Student: The target is the bacterial nucleoid-associated protein CL565_05015: MNMQGLMKKAQEMQKKMEQLQEELGDVEVTGTSGGGMVTVVMTCKGMTKSLKVAPELVSGDDKEMMEDLVVAAMNDARTKADAKMSEETQKAMQNMGIPPGALGGGLPF

The starting nanobody, numbered sequentially along its chain, is: QVQLVESGGGSVQAGGSLRLSCAASGYLDGNYAMAWFRQAPGKGDERVAVIDLGDGRTNYADSVKGRFTISQDNAKNTVYLQMNSLKPEDTALYYCASIKKVYGFLIPYNWGQGTQVTVSS

In silico complex, binder last:
């Protein structure tokens, strides 16, 4: 593959990644904790959209447990958002015939 | 957009040495790698060397192992290719490219126009 062909392929990869981030960045995921007593909605870009806490946690007297469950739900949402982005990136690159890779082994050039 | 400018090319006798520089117009953090490629007439591009800007790990083509060394100077946003024991078959246009690491994929983002290296016997 000559230099022009390598650059064209790189530009296709760049454009596809830009499109994915635009299309997926506003897609929402839901993180949960405490068996669903806390739910967090987050975009794949990582923007928190909502937090819902079960009334039982609000009316109880264990503020620290409520706070821990909120953190857990936020972390679960973040994990799901990252997983979604990674999944869609892998699909897009596979459809373009591009394997994942570390230095030396997986470079598309 | 970061621009890459190569320098240090020229003509040298077989057995000689040259040091190529690839200067970046902006900061490239550890989410990037930098690579040197070469293109000889009638041949496809060969990836000669790569360095991970995050951890400094390197990889080389078999054709240059033991003779070429890639290194970085983060303070100057510059990557170097030290080429020793040069052979006529090393004659090529050498260019560098920046490669962004994205979700386990390596995506080239920028490359320079290259610098000519000519090795005469």
């Amino acid at each position: 593959m000559n230099m022009q062909g390598l650059m064209k392929k790189a530009q296709e990869m760049q454009k596809k990644m830009e499109q994915l981030q635009e299309e997926l960045g506003d897609v929402e995921v839901t993180g949960t904790s405490g068996g669903g007593m806390v739910t967090v909605v987050m975009t794949c870009k990582g923007m928190t959209k909502s937090l819902k806490v079960a009334p039982e946690l609000v009316s109880g007297d264990d503020k620290e447990m409520m706070e821990d469950l909120v953190v857990a739900a936020m972390n679960d949402a973040r994990t799901k958002a990252d997983a979604k982005m990674s999944e869609e990136t892998q699909k897009a690159m596979q459809n373009m015939g591009i394997p994942p890779g570390a230095l030396g082994g997986g470079l598309p050039f | 957009q970061v621009q890459l400018v190569e320098s240090g090319g020229g003509s040298v006798q077989a057995g000689g040495s040259l040091r190529l520089s690839c200067a970046a117009s902006g900061y490239l953090d550890g989410n990037y790698a930098m690579a040197w490629f070469r293109q000889a007439p009638g041949k496809g591009d060969e990836r000669v060397a790569v360095i991970d800007l995050g951890d400094g790990r390197t990889n080389y083509a078999d054709s240059v192992k033991g003779r070429f060394t890639i290194s970085q100077d983060n303070a100057k946003n510059t990557v170097y290719l030290q080429m020793n024991s040069l052979k006529p078959e090393d004659t090529a246009l050498y260019y560098c490219a920046s490669i962004k690491k994205v979700y386990g994929f390596l995506i080239p983002y920028n490359w320079g126009q290259g610098t000519q290296v000519t090795v005469s016997s």

All structures and outcomes here are computed, with no experimental check. What does F105Y/Y109L do to binding?

Tutor: It weakens predicted binding. In the starting design, our template, CDR3 residue F105 nestles among the target's T89, Q90, M93, I98, P99 and P100, while Y109 rests on its Q14. The mutant adds a hydroxyl at one site and removes a ring at the other, but has no reliable pose to show which matters.

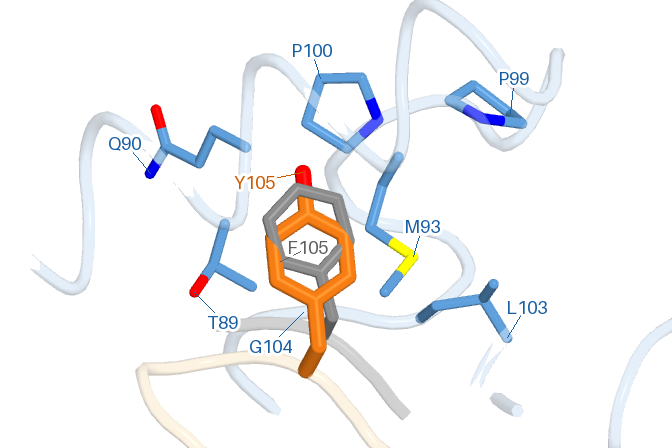
F105Y near target T89, Q90, M93 and P100, with the old side chain gray, the new one orange and target residues blue. These views use one predicted model apiece and draw its polar contacts as dashes; the discussion ignores those that don't recur across predictions.

Student: Is the P108E/Y109F mutant a weaker or stronger partner for the target?

Tutor: Much weaker, the prediction suggests. The binder's P108 touches target A10 and hydrogen-bonds to Q14 through its backbone. Glutamate may loosen CDR3 and put charge against a nonpolar spot, but Y109 also loses its hydroxyl, and the mutant's placement is uncertain.

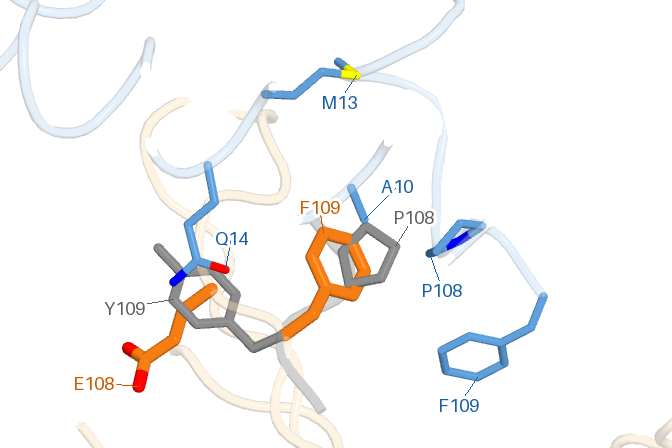
P108E/Y109F beside target A10, M13 and Q14.

Student: Explain how V50E/G104Q changes binding.

Tutor: It leaves predicted binding about as is. In CDR2, V50 has no steady contact, whereas E50 touches target L103 and hydrogen-bonds to the backbone of target G104. In CDR3, Q104 keeps glycine's backbone bond to target G101 and adds hydrogen bonds to S86 and Q90. Perhaps the cost of pulling polar groups out of water cancels the gains. The template stays.

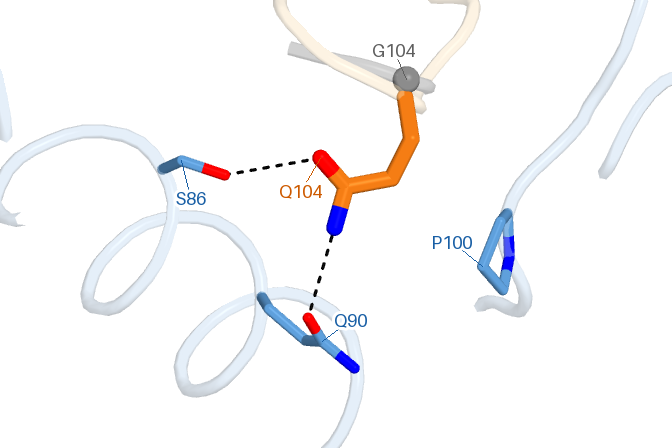
G104Q with target S86, Q90 and P100.

Student: What does V102F/Y109L do to binding?

Tutor: It strengthens binding in the model. The binder's V102 touches only target M17, while phenylalanine also reaches Q21 and T89, plausibly filling space between two helices. L109 still lies against target Q14 and gains a backbone hydrogen bond to it. Either swap could help, and both enter the template.

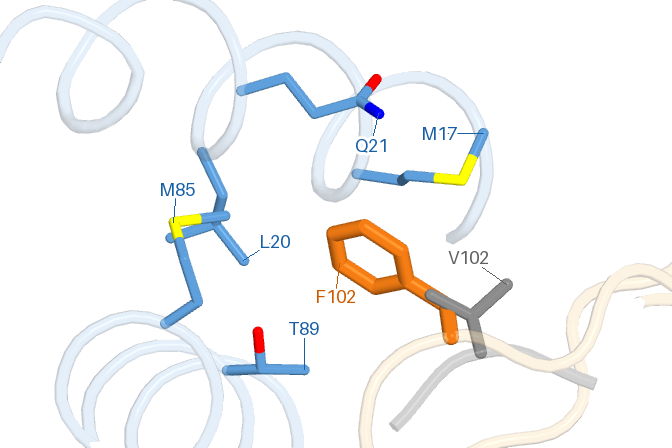
V102F among target M17, L20, Q21, M85 and T89.

Student: Is N59K/G104L a weaker or stronger partner?

Tutor: Far weaker, by prediction. The template's N59, in CDR2, sits against target L103 and G104, and its own G104 bonds to the backbone of target G101. No dependable pose emerges. Since glutamine fits at binder position 104, size alone seems an unlikely cause; leucine's greasiness near target S86 and Q90, or lysine's charge, might be responsible.

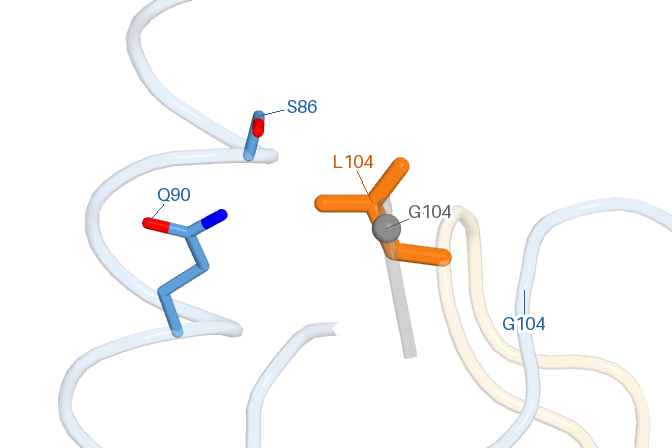
G104L near target S86, Q90 and G104.

Student: Briefly, how does V50I/F105I change binding?

Tutor: It erodes modelled binding severely. I105 keeps target T89 and Q90 but loses M93, I98, P99 and P100. The pose shifts, and binder position 50 trades target L103 for F109. I suspect isoleucine cannot span the patch that a flat ring covers, though the swaps aren't separated.

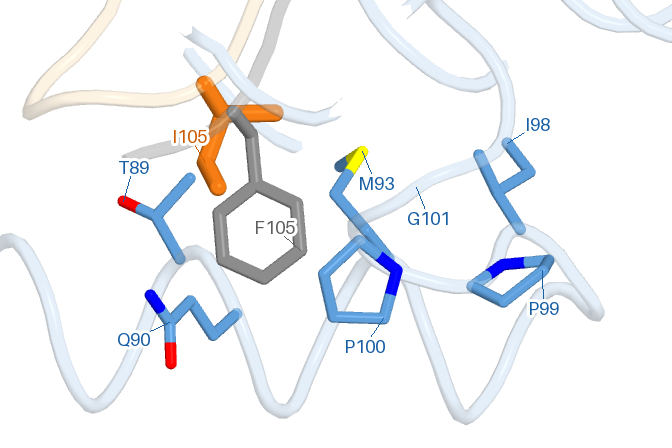
F105I with target T89, Q90, M93 and I98 to G101.

Student: What does F102V/L109R do to binding?

Tutor: Predicted binding drops sharply. Valine gives up the ring that touches target M17, Q21 and T89, and arginine brings charge to the spot where leucine meets target Q14. Both could hurt, but the model cannot settle on a pose.

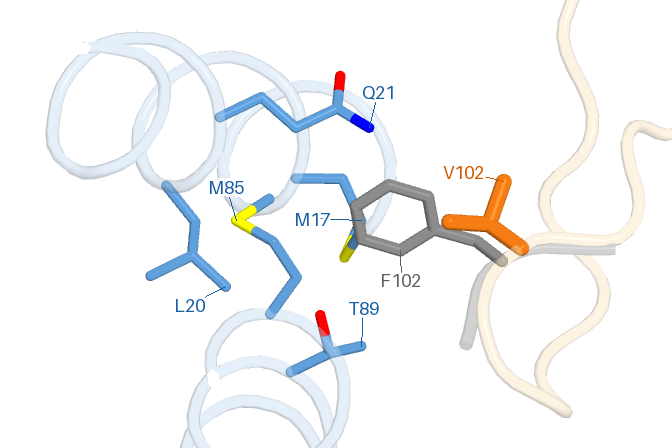
F102V beside target M17, Q21 and T89.

Student: Is V50I/N59H a weaker or stronger partner?

Tutor: Stronger, it appears from the prediction. The binder's I50 meets target L103 as valine does, with an extra carbon to offer that greasy side chain. H59 keeps asparagine's contacts with target L103 and G104 and adds a hydrogen bond to the L103 backbone. Together they may hold the target's flexible tail better, although some contacts with its L107 disappear. Both swaps join the template.

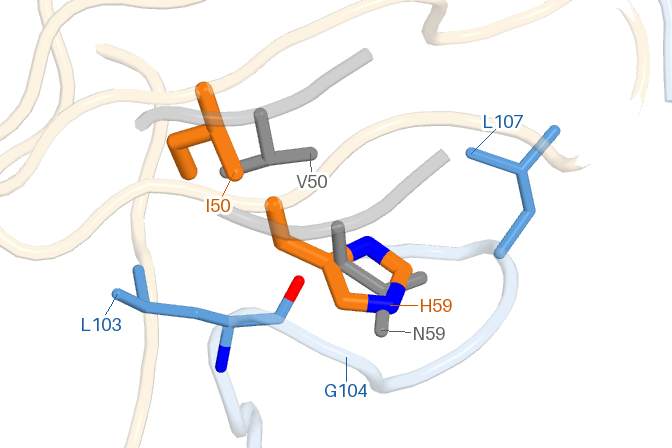
V50I/N59H with target L103, G104 and L107.

Student: How does I50A/F105K change binding?

Tutor: It greatly erodes predicted binding. A50 loses target L103 and only grazes L107 and F109. K105 hydrogen-bonds to target Q90 and still reaches T89 and M93, but abandons I98, P99 and P100, and the pose moves. The new bond is probably poor compensation for nonpolar packing lost at two sites.

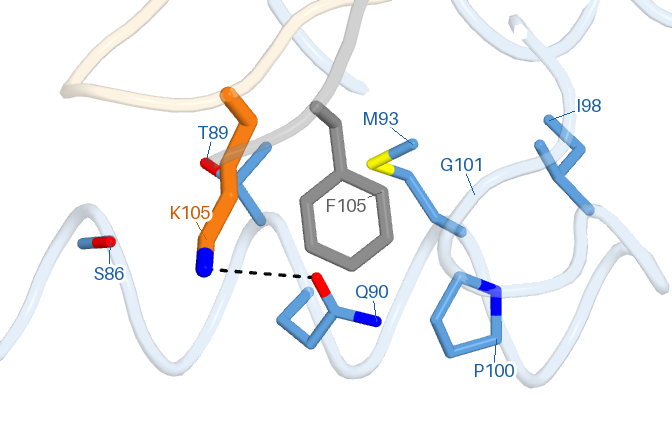
F105K with target S86, T89, Q90, M93, I98 and P100.

Student: What does Y103H/L106W do to binding?

Tutor: It weakens computed binding a great deal. The binder's Y103 lies along a target helix at D82, M85, S86 and T89, and its L106 touches target G101. Histidine may cover less of the helix and tryptophan may crowd the tail, but without a trustworthy pose these are guesses.

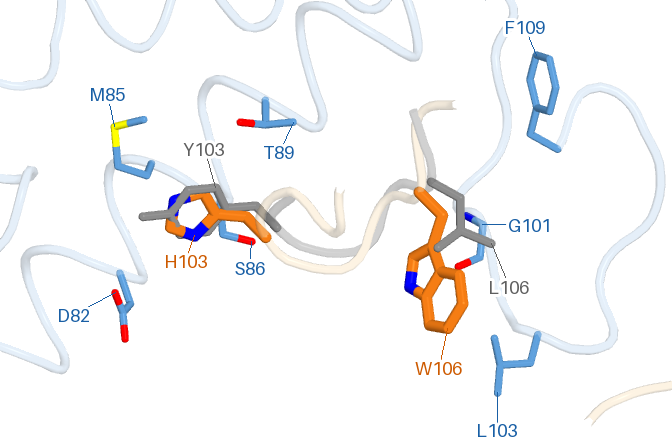
Y103H/L106W laid onto the template's pose, near target D82, M85, S86, T89 and G101.

Student: Is Y103R/P108F a weaker or stronger partner?

Tutor: Much weaker, the model indicates. The binder loses both the tyrosine on that helix and the proline now touching target A10 and F109. Arginine could in principle pair with target D82, while phenylalanine is bulkier than proline and restrains the backbone less. No convincing pose shows how either sits.

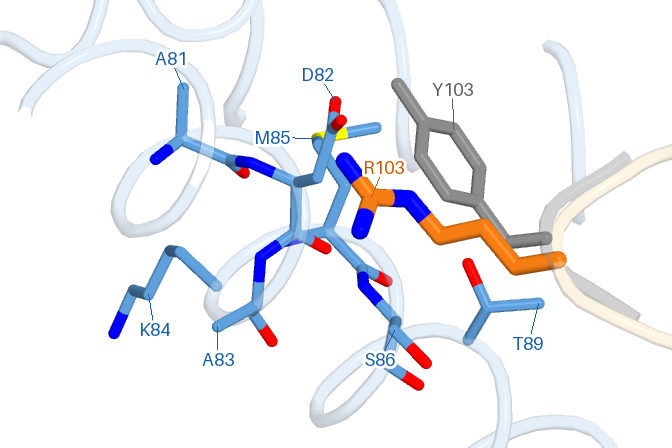
Y103R laid onto the template's pose, beside target A81 to S86 and T89.

Student: Explain briefly how T58W/F105Y changes binding.

Tutor: It boosts predicted binding. Y105 covers the same target patch as phenylalanine, and W58 in CDR2, like threonine, only brushes target L103. Framework W111 gains contact with target A10, but the contacts don't really explain the improvement. Both swaps go into the template. F105Y and Y109L, unfavorable together in the starting design, now coexist, so context seems to matter.

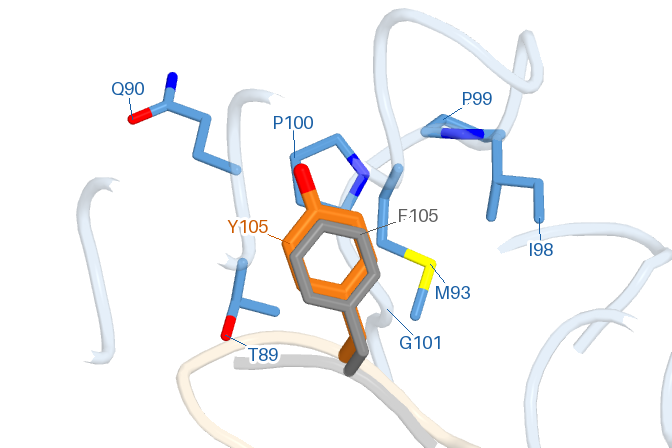
F105Y with target T89, Q90, M93 and I98 to G101.

Student: What does R57I/I107F do to binding?

Tutor: It weakens binding markedly in the prediction. The binder's R57 only skims target L103, and I57 has no steady contact. In CDR3, I107 fits against target M13, Q14 and M17; phenylalanine loses Q14 and reaches M93. Framework F37 and D45 also lose target L6, so the larger ring may disturb how the binder sits on that helix.

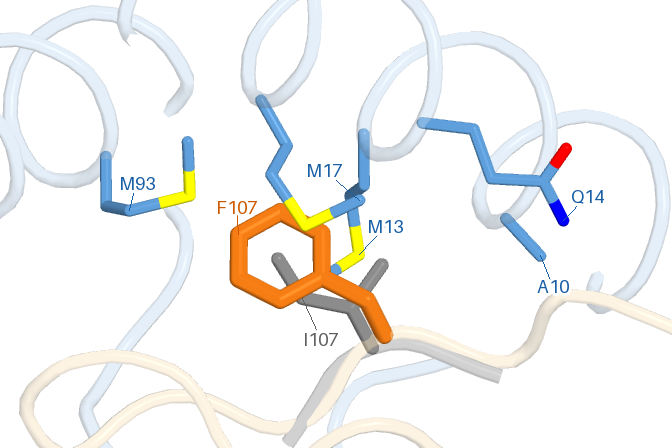
I107F among target A10, M13, Q14, M17 and M93.

Student: Is I50W/Y103R a weaker or stronger partner?

Tutor: Far weaker, as modelled. R103 forms a salt bridge with target D82 and a hydrogen bond to S86, and W50 touches target L107 as well as L103. Yet framework D45 loses target N2 and L6, and R47 loses its bond to the target's L103 backbone. Tryptophan may displace the tail, or an exposed salt bridge may be worth less than tyrosine's packing.

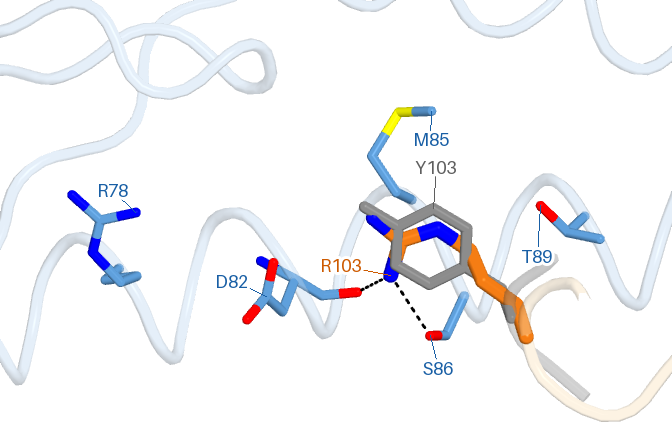
Y103R with target R78, D82, M85, S86 and T89.

Student: In short, how does I50V/Y105F change binding?

Tutor: It erodes predicted binding heavily. Both positions revert to their starting residues and keep the same target partners, though binder W111 loses target F109. The contacts hardly account for so large a drop. The extra carbon, the hydroxyl or both seem to matter in this template.

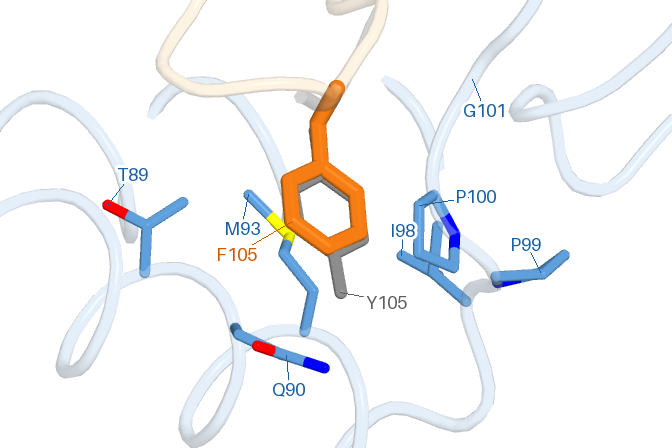
Y105F with target T89, Q90, M93 and I98 to G101.

Student: What does H59L/P108V do to binding?

Tutor: Computed binding falls steeply. L59 still touches target L103, but cannot make histidine's hydrogen bond and loses target G104. V108 keeps target A10 but loses F109. Binder F37, R47 and L106 also shed contacts with the tail, suggesting a looser grip on that whole segment.

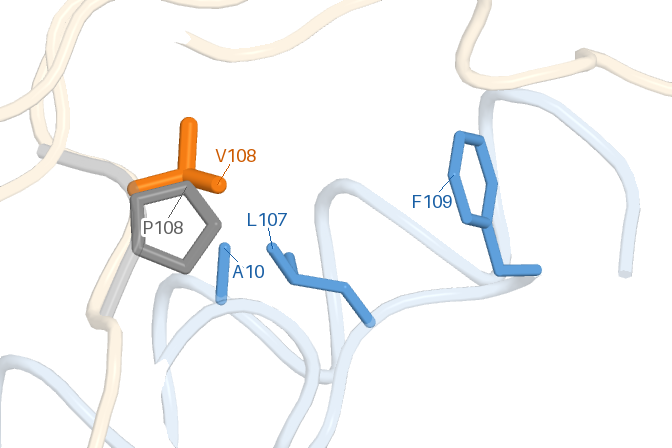
P108V near target A10, L107 and F109.

Student: Is G104S/L109K a weaker or stronger partner?

Tutor: Weaker, according to the prediction. The binder's S104 retains the backbone bond to target G101, and K109 lies against target Q14 as leucine does. The contacts leave the decline unexplained, and the template stands.

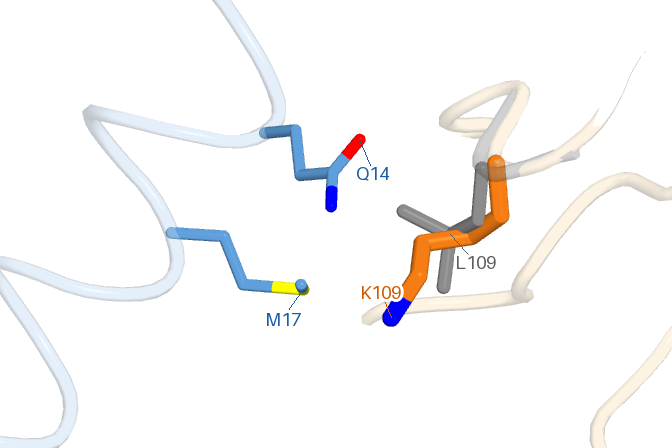
L109K beside target Q14 and M17.

Student: Which design comes out best, and what does this target want?

Tutor: The best carries V50I/T58W/N59H/V102F/F105Y/Y109L. It has a confidently modelled interface and is predicted to bind far better than the start: QVQLVESGGGSVQAGGSLRLSCAASGYLDGNYAMAWFRQAPGKGDERVAIIDLGDGRWHYADSVKGRFTISQDNAKNTVYLQMNSLKPEDTALYYCASIKKFYGYLIPLNWGQGTQVTVSS

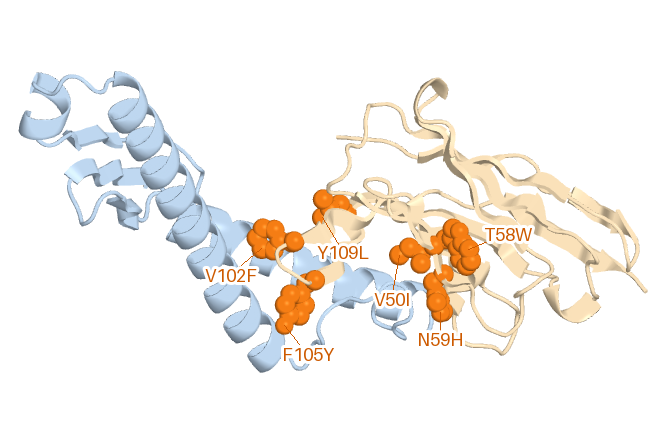
The final complex, with the target pale blue, the binder pale orange and side chains that differ from the start as orange spheres.

Tutor: The predictions favor aromatic rings in CDR3: F102 against target M17, Q21 and T89; Y103 along target D82 to T89; and Y105 across target T89, Q90, M93 and I98 to P100. They favor the compact, nonpolar I107, P108 and L109 along the target helix from A10 to M17.

For the target's tail, they favor a medium-sized hydrophobic residue at binder position 50 and a hydrogen-bonding histidine at 59, both meeting target L103. The binder's G104 bonds to the target's G101 backbone, with L106 alongside. W58 is retained, but its role is unclear.

The framework contributes too: F37 and W111 touch target L6 and F109, D45 and Y95 meet target M3, and R47 hydrogen-bonds to the tail's backbone.

The predictions argue against removing the binder's rings at 102, 103 or 105, replacing its P108, enlarging 106 or 107, putting alanine or tryptophan at 50, or placing positive charge at 59 or 109. Every mutant carries two swaps, so these preferences are inferences, and extra polar contacts alone do not guarantee better predicted binding.